Reading a nanobody interface with UPF0102 protein FMG_0533

Target, UPF0102 protein FMG_0533 from Bacillota (possibly one domain of it): MKMEKNRGKFAEDYACEYLTEKGYEIIDRNYSERIGELDIVCTYENFLVIVEVKARVDDKFGAPSDFVTSGKQDRIRKTTEIYIDKHDLYDYQPRFDVIEIYLDNFKLNHYIDAF

Starting binder, a nanobody: QVQLVETGGGLVQPGGSLRLSCTASGFTFSKFMMRWVRQAPGKGLEWLSGILPSPGSTTYADSVKGRFTISRDNAKNTLYLQMNSLQPDDTAVYFCAAVDWASFGNYSGGDPLEYWGQGTQVTVSS

Folding the sequences together gives this model.
């Protein structure tokens, strides 16, 4: 399902509010390099957490979503290495999370260390 | 005690406008995501719009996008729905709801805690 621009922005804002409430510190959003992009970059304890946000309009079909393809996972990992290098964040351990948001009931699933 | 009270419903002619209000008490309104939902006669619930507590990002169902505007006034603990270009298909009971997304744990799953008002009737008829 193609995510509309407004629904994507809402889902990312929602994810950021959730993460902040849970004690994460948001340090960047929508970071782009030629090889890939990072939706949300945050810190939590000793982790540098990269969060991919998935929004669904409804959950009528109930199917577990395919979170992130292996190709996109590779691009996210490589983009994260660039981010770490540019921001001197070598003291953090990288962690890759997925947040899935259902826009019809605002259900949020946070998959820690998803890939 | 959490309370949500919708007002502003009524009878309006096609093409008309109404503004609904939802006044909240018993919780910290400024920290809750709010939404509008409606139920037409003999139909299920239809999600219409949602608004985050801050920075106030909004989303709309396709059926009302461009005609309805959600807003909130945190100082007055009030949620609004401006409804323009109303048509007979908009006839329904309109509910506001408060969603406590902060009650979610880290990946443990679960539905959000929701509080609902009792609804206000909107009737669009000649």
């Amino acid at each position: 399902m193609k995510m509309e621009k407004n629904r994507g922005k809402f889902a990312e804002d929602y994810a950021c509010e959730y993460l902040t409430e849970k004690g994460y510190e948001i340090i960047d959003r929508n970071y782009s390099e030629r090889i890939g992009e990072l939706d949300i970059v945050c810190t939590y304890e000793n982790f540098l957490v990269i969060v991919e946000v998935k929004a669904r309009v409804d959950d009528k079909f109930g199917a577990p979503s395919d979170f992130v393809t292996s190709g996109k996972q590779d691009r996210i990992r490589k983009t994260t290495e660039i981010y770490i290098d540019k921001h001197d964040l070598y003291d953090y351990q990288p962690r890759f999370d997925v947040i899935e948001i259902y826009l019809d009931n605002f259900k949020l699933n946070h998959y820690i260390d998803a890939f | 005690q959490v309370q949500l009270v919708e007002t502003g419903g009524g009878l309006v002619q096609p093409g008309g406008s109404l503004r609904l209000s939802c006044t909240a008490s018993g919780f910290t309104f400024s920290k809750f995501m709010m939404r509008w939902v409606r139920q037409a006669p003999g139909k299920g619930l239809e999600w219409l719009s949602g608004i985050l507590p801050s920075p106030g990002s909004t989303t709309y169902a396709d059926s009302v996008k461009g005609r309805f505007t959600i807003s909130r006034d945190n100082a007055k603990n009030t949620l609004y729905l401006q409804m323009n270009s109303l048509q007979p298909d908009d006839t329904a009971v309109y509910f506001c709801a408060a969603v406590d997304w902060a009650s979610f744990g880290n990946y443990s799953g679960g539905d959000p805690l929701e509080y609902w008002g009792q609804g206000t009737q909107v009737t669009v008829s000649s």

The site spans a target helix carrying F10, D13, Y14, E17 and Y18, and a neighboring loop and strand carrying D104, F106 and L108. The nanobody meets it with its binding loops, CDR1 to CDR3, and part of its framework. All edits are to the nanobody, numbered sequentially rather than by an antibody scheme. Every structure and outcome here is predicted by computer, not measured in a laboratory.

Design 1. Problem: L52 in CDR2 rests against target F10, D13 and Y14, while Y107 in CDR3 grazes target H110 and I112. What follows from L to Y at position 52 with Y to N at position 107? Solution: The design comes out far behind the start in the prediction, and no reliable binding pose emerges. Tyrosine may crowd the helix, but either edit could be responsible.

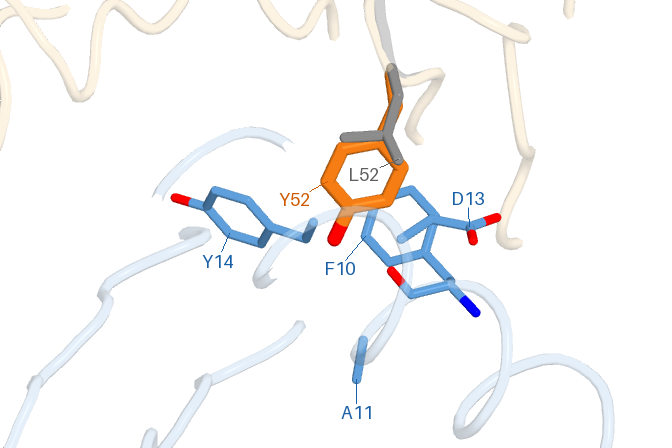
L to Y at position 52, overlaid on the earlier pose, with the old side chain gray, the new orange, and target F10, D13 and Y14 blue. These views use one predicted model apiece and draw its polar contacts as dashes; the text counts only contacts that most of the models share.

Design 2. Problem: M33 in CDR1 lies against target Y14 and F106. How does M to W at position 33 fare? Solution: It falls behind in the prediction, leaving the start as the current lead. Its pose is uncertain, so crowding by the bulky ring is only a guess.

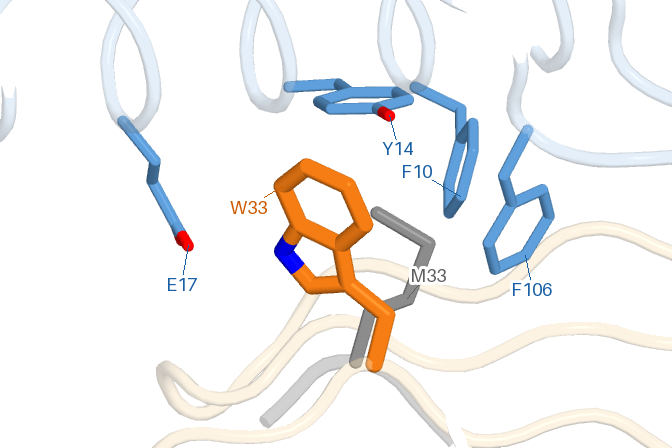
M to W at position 33, with target F10, Y14 and F106.

Design 3. Problem: W101 in CDR3 covers target Y14, E17, Y18 and E21. What does W to L at position 101 do? Solution: It comes out ahead in the prediction and becomes the current lead. Leucine packs only on target Y14 here, and binder G105 loses its backbone hydrogen bond to target Y18. These losses do not explain the gain, though a smaller hydrophobic side chain may fit more easily.

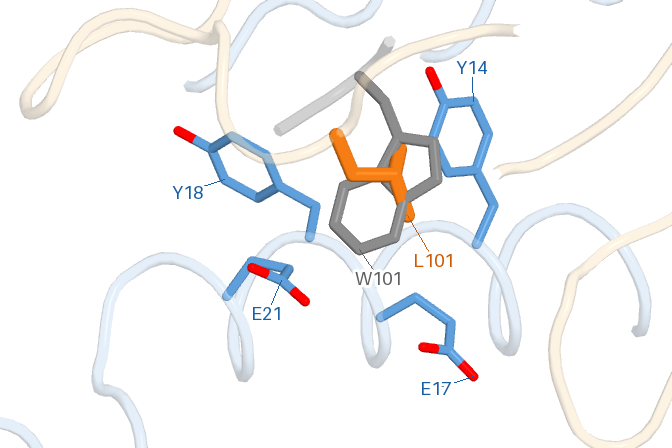
W to L at position 101, with target Y14, E17, Y18 and E21.

Design 4. Problem: In CDR3, the backbones of G109 and G110 hydrogen-bond to target Y18 and the target L108 backbone, respectively. What about G to L at position 109 with G to V at position 110? Solution: The prediction puts the pair behind. The leucine backbone bonds to target N109 instead, while valine merely brushes target L108 and N109. Pairing with the strand may need glycine's flexibility at 110, though that edit is not tested alone.

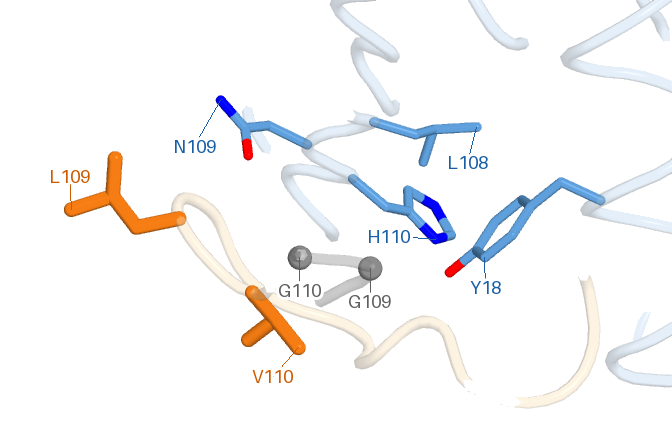
G to L at position 109 and G to V at position 110, with target Y18, L108 and N109.

Design 5. Problem: P55 in CDR2 sits against target D13, and binder Y107 skims target H110 and I112. How do P to S at position 55 and Y to E at position 107 fare? Solution: They come out ahead in the prediction, and both join the current lead. Serine still touches target D13 and hydrogen-bonds to target E17 through backbone and side chain. Glutamate packs against target I112, its backbone bonding to target H110. Binder L52 and S54 also settle against target E17, although binder S57 loses its bond to target K9. The added hydrogen bonds plausibly help, but the credit cannot be divided.

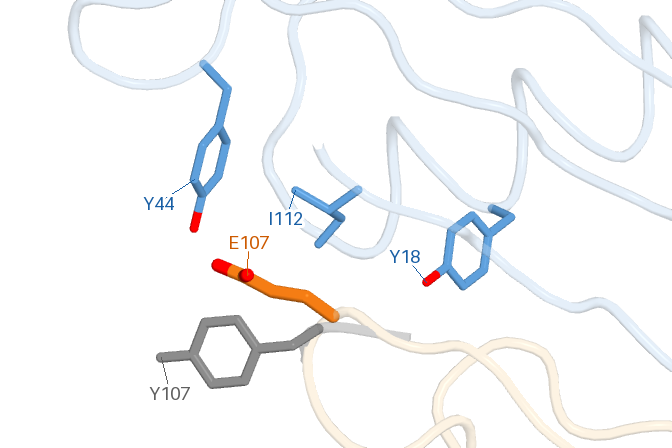
Y to E at position 107, with target Y18, Y44 and I112.

Design 6. Problem: R35 in CDR1 leans on target F106. What is the effect of R to H at position 35? Solution: This design lands behind in the prediction. Histidine keeps that contact, but binder W47 and T59 part from target L103 and F106, respectively. Arginine's reach and charge may better suit this patch beside the acidic target D104.

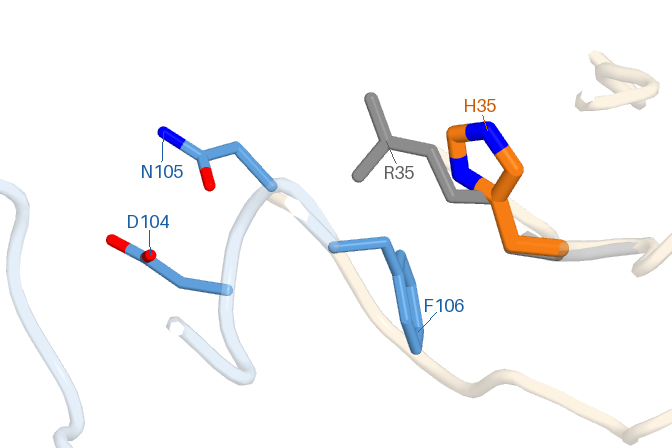
R to H at position 35, with target D104, N105 and F106.

Design 7. Problem: Binder S55 touches target D13 and bonds to target E17, while binder E107 meets target H110 and I112. What happens with S to R at position 55 and E to S at position 107? Solution: The current lead stays ahead in the prediction. Arginine keeps the backbone bond to target E17 but loses the side-chain bond, and approaches target R29, also positive. Serine only grazes target Y18 and K22. Repulsion and lost bonds could both contribute.

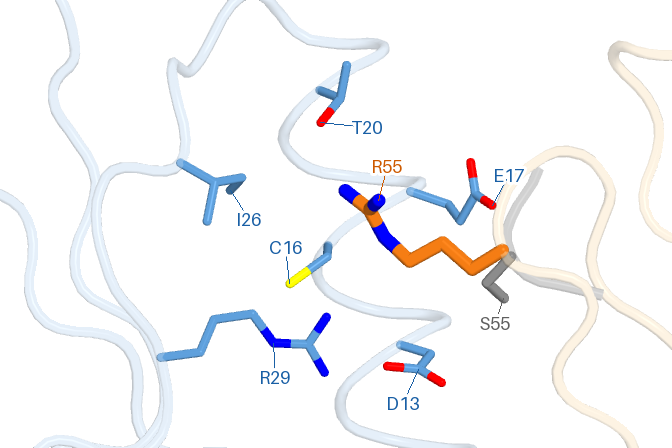
S to R at position 55, with target D13, E17 and R29.

Design 8. Problem: S54 in CDR2 meets target E17 through packing and a backbone hydrogen bond. Where does S to Y at position 54 land? Solution: It finishes about level in the prediction and is not kept. Tyrosine retains those contacts and adds packing and a hydrogen bond with target E21, while binder P53 leaves target E17. Extra contacts need not bring an advantage.

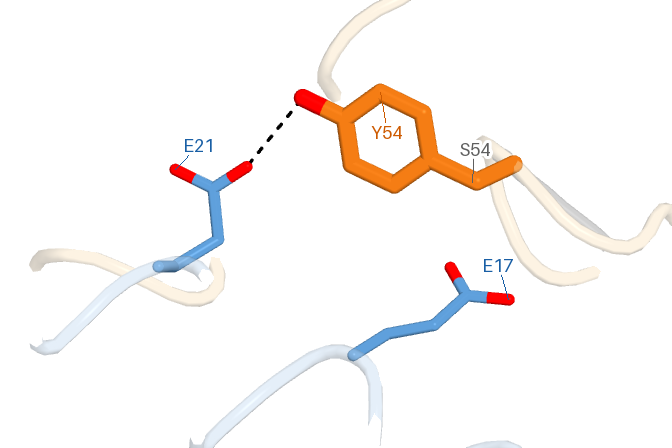
S to Y at position 54, with target E17 and E21.

Design 9. Problem: S57 in CDR2 hydrogen-bonds to target D13, and the backbone of G105 in CDR3 to target K22. What comes of S to I at position 57 with G to P at position 105? Solution: The pair comes out behind in the prediction. Isoleucine packs against target F10 and D13 but has no hydroxyl to bond with, and proline scarcely reaches target Y18 and K22. The lost bonds may outweigh gains nearby, including one between binder N106 and target K22.

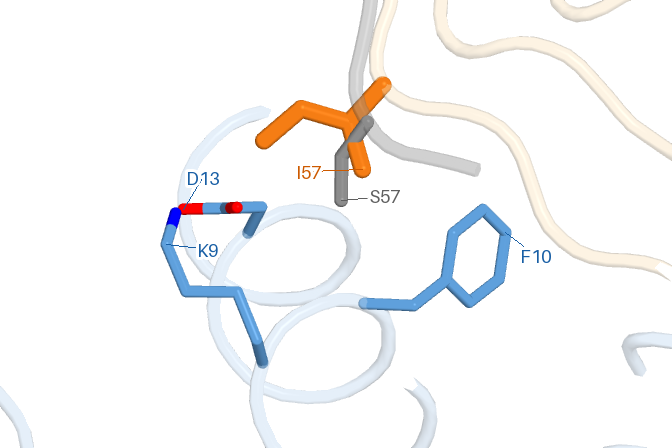
S to I at position 57, with target K9, F10 and D13.

Design 10. Problem: The backbones of E107 and S108 in CDR3 bond to target H110, and the glutamate also touches target I112. How do E to Y at position 107 and S to V at position 108 compare? Solution: In the prediction, they fall behind. Tyrosine still meets target I112, but valine only brushes target H110. Both backbone bonds disappear, which may loosen the loop.

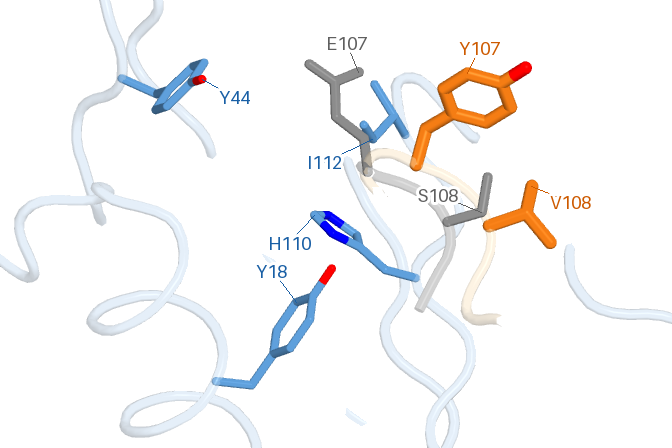
E to Y at position 107 and S to V at position 108, with target H110 and I112.

Design 11. Problem: Binder S108 pairs backbones with target H110, while binder G109 lightly touches target Y18, L108 and H110. What about S to T at position 108 with G to A at position 109? Solution: The prediction places this design behind. Neither new residue holds a steady target contact, suggesting that even added methyl groups can disturb this stretch.

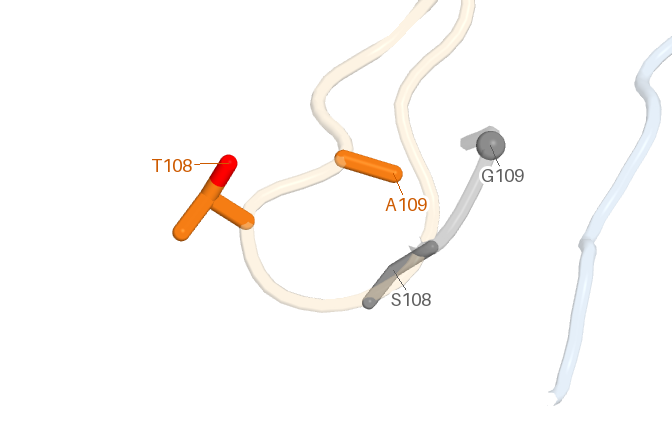
S to T at position 108 and G to A at position 109, with the old binder overlaid on the new pose and no target residue near enough to draw.

Design 12. Problem: Binder M33 rests on target Y14 and F106. What does M to L at position 33 do? Solution: The prediction is roughly a tie, so methionine stays. Leucine touches the same rings, probably because it is similarly sized and hydrophobic.

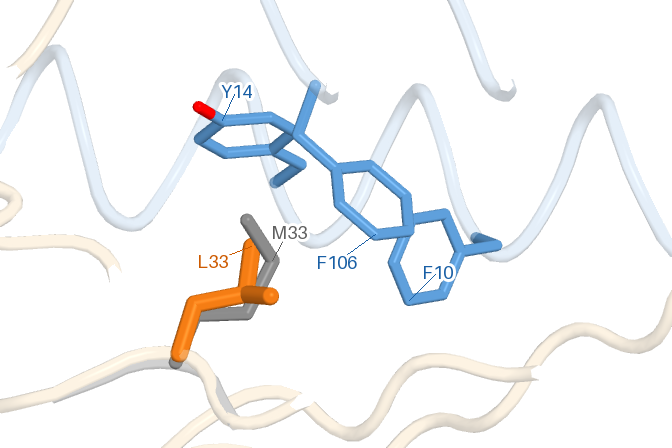
M to L at position 33, with target F10, Y14 and F106.

Design 13. Problem: Binder S54 contacts target E17, while F104 in CDR3 lies against target Y18 and L108, its backbone bonded to target K22. How do S to E at position 54 and F to N at position 104 fare? Solution: They come out behind in the prediction. Glutamate keeps serine's contacts, but asparagine trades phenylalanine's for a hydrogen bond to target Y14. Lost hydrophobic packing is a likely cause, although negative charge beside target E17 could also matter.

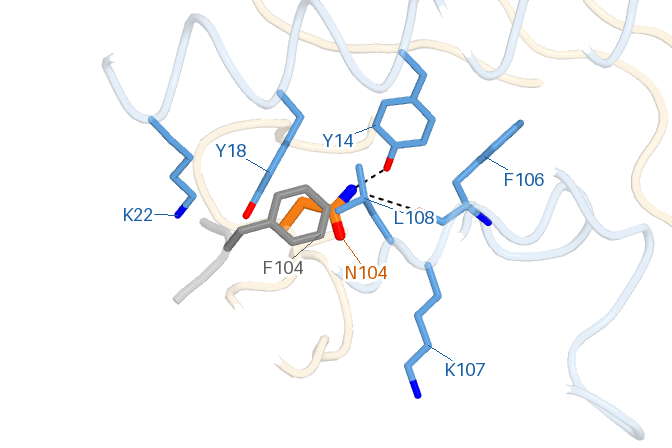
F to N at position 104, with target Y14, Y18, K22 and L108.

Design 14. Problem: Binder M33 meets target Y14 and F106, and binder G109 skims target Y18, L108 and H110. What follows from M to P at position 33 with G to D at position 109? Solution: The design moves ahead in the prediction and becomes the current lead. Proline touches the same rings, while aspartate only grazes target K107 and N109. Binder R35 and V99 gain packing on target N105 and F106, respectively, as binder T59 and E107 lose theirs on target F106 and I112. Compact, rigid proline may seat its neighbors better, or aspartate may complement the positive target K107.

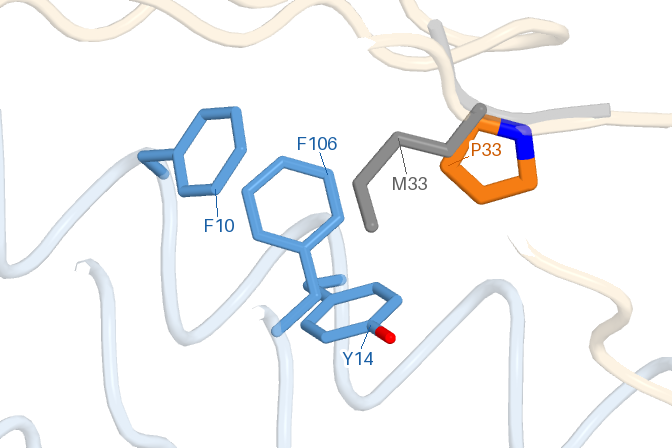
M to P at position 33, with target F10, Y14 and F106.

Design 15. Problem: Binder P33 sits against target Y14 and F106, while binder E107 now lacks a stable contact. What happens with P to M at position 33 and E to Y at position 107? Solution: The pair drops far behind in the prediction. Methionine meets the same rings, and tyrosine gains a backbone bond to target H110 and packing against target Y111. However, binder R35 shifts its hydrogen bond from the backbone of target D104 to that of target N105, and binder V99 leaves target F106. That rearrangement may be costly, though neither edit is isolated.

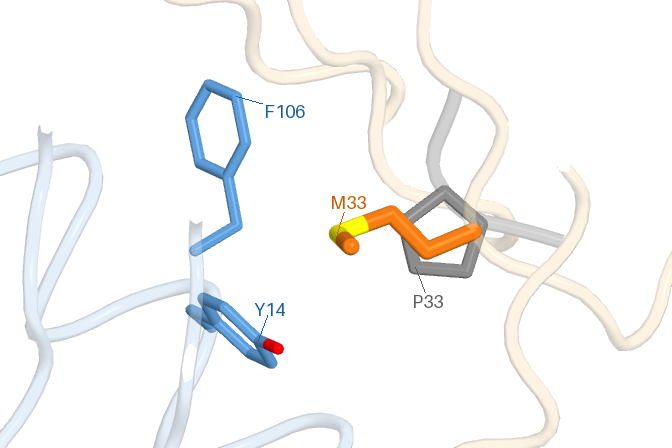
P to M at position 33, with target Y14 and F106.

Design 16. Problem: Binder F104 touches target Y14, Y18 and L108, with a backbone bond to target K22. Where does F to V at position 104 land? Solution: It comes out about even in the prediction, and phenylalanine stays. Valine keeps all but the target Y14 contact, suggesting that hydrophobic character matters more here than an aromatic ring.

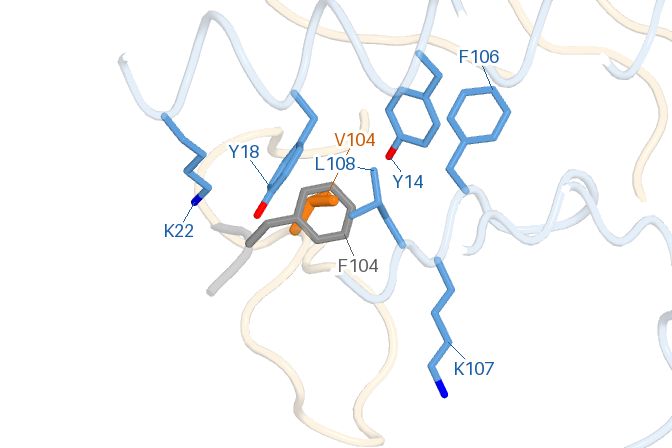
F to V at position 104, with target Y14, Y18, K22 and L108.

The best overall is design 14, far ahead of the start in the prediction, with an interface modelled at moderate confidence. It carries forward binder P33, S55, L101, E107 and D109.

Final sequence: QVQLVETGGGLVQPGGSLRLSCTASGFTFSKFPMRWVRQAPGKGLEWLSGILPSSGSTTYADSVKGRFTISRDNAKNTLYLQMNSLQPDDTAVYFCAAVDLASFGNESDGDPLEYWGQGTQVTVSS

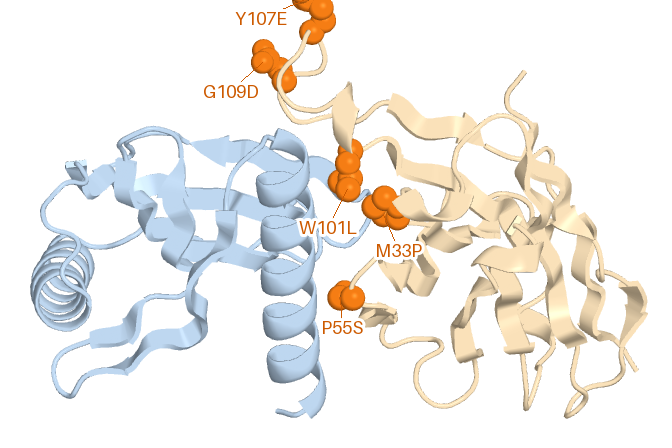
The final complex, with the target pale blue, the binder pale orange, and side chains that differ from the start as orange spheres.

Against this target's aromatic residues, the predictions favor hydrophobic side chains of modest size: binder L52 on target F10 and Y14, P33 on target Y14 and F106, and L101 on target Y14. Position 104 accepts phenylalanine or valine against target Y18 and L108. Along the helix's acidic edge, they favor small hydrogen-bond donors, with binder S55 facing target E17 and S57 facing target D13. They also favor binder R35 beside target D104, and a CDR3 with E107, S108, D109 and a flexible G110 that pairs with the target strand.

The predictions disfavor tryptophan at 33 or 101 and histidine at 35, each compared through a single edit. Tyrosine at 52, arginine at 55, asparagine at 104 and branched side chains at 57 or 108 to 110 also look unpromising. That evidence comes from paired edits, as does the support for binder P33, S55, E107 and D109, so it is less certain for any one position.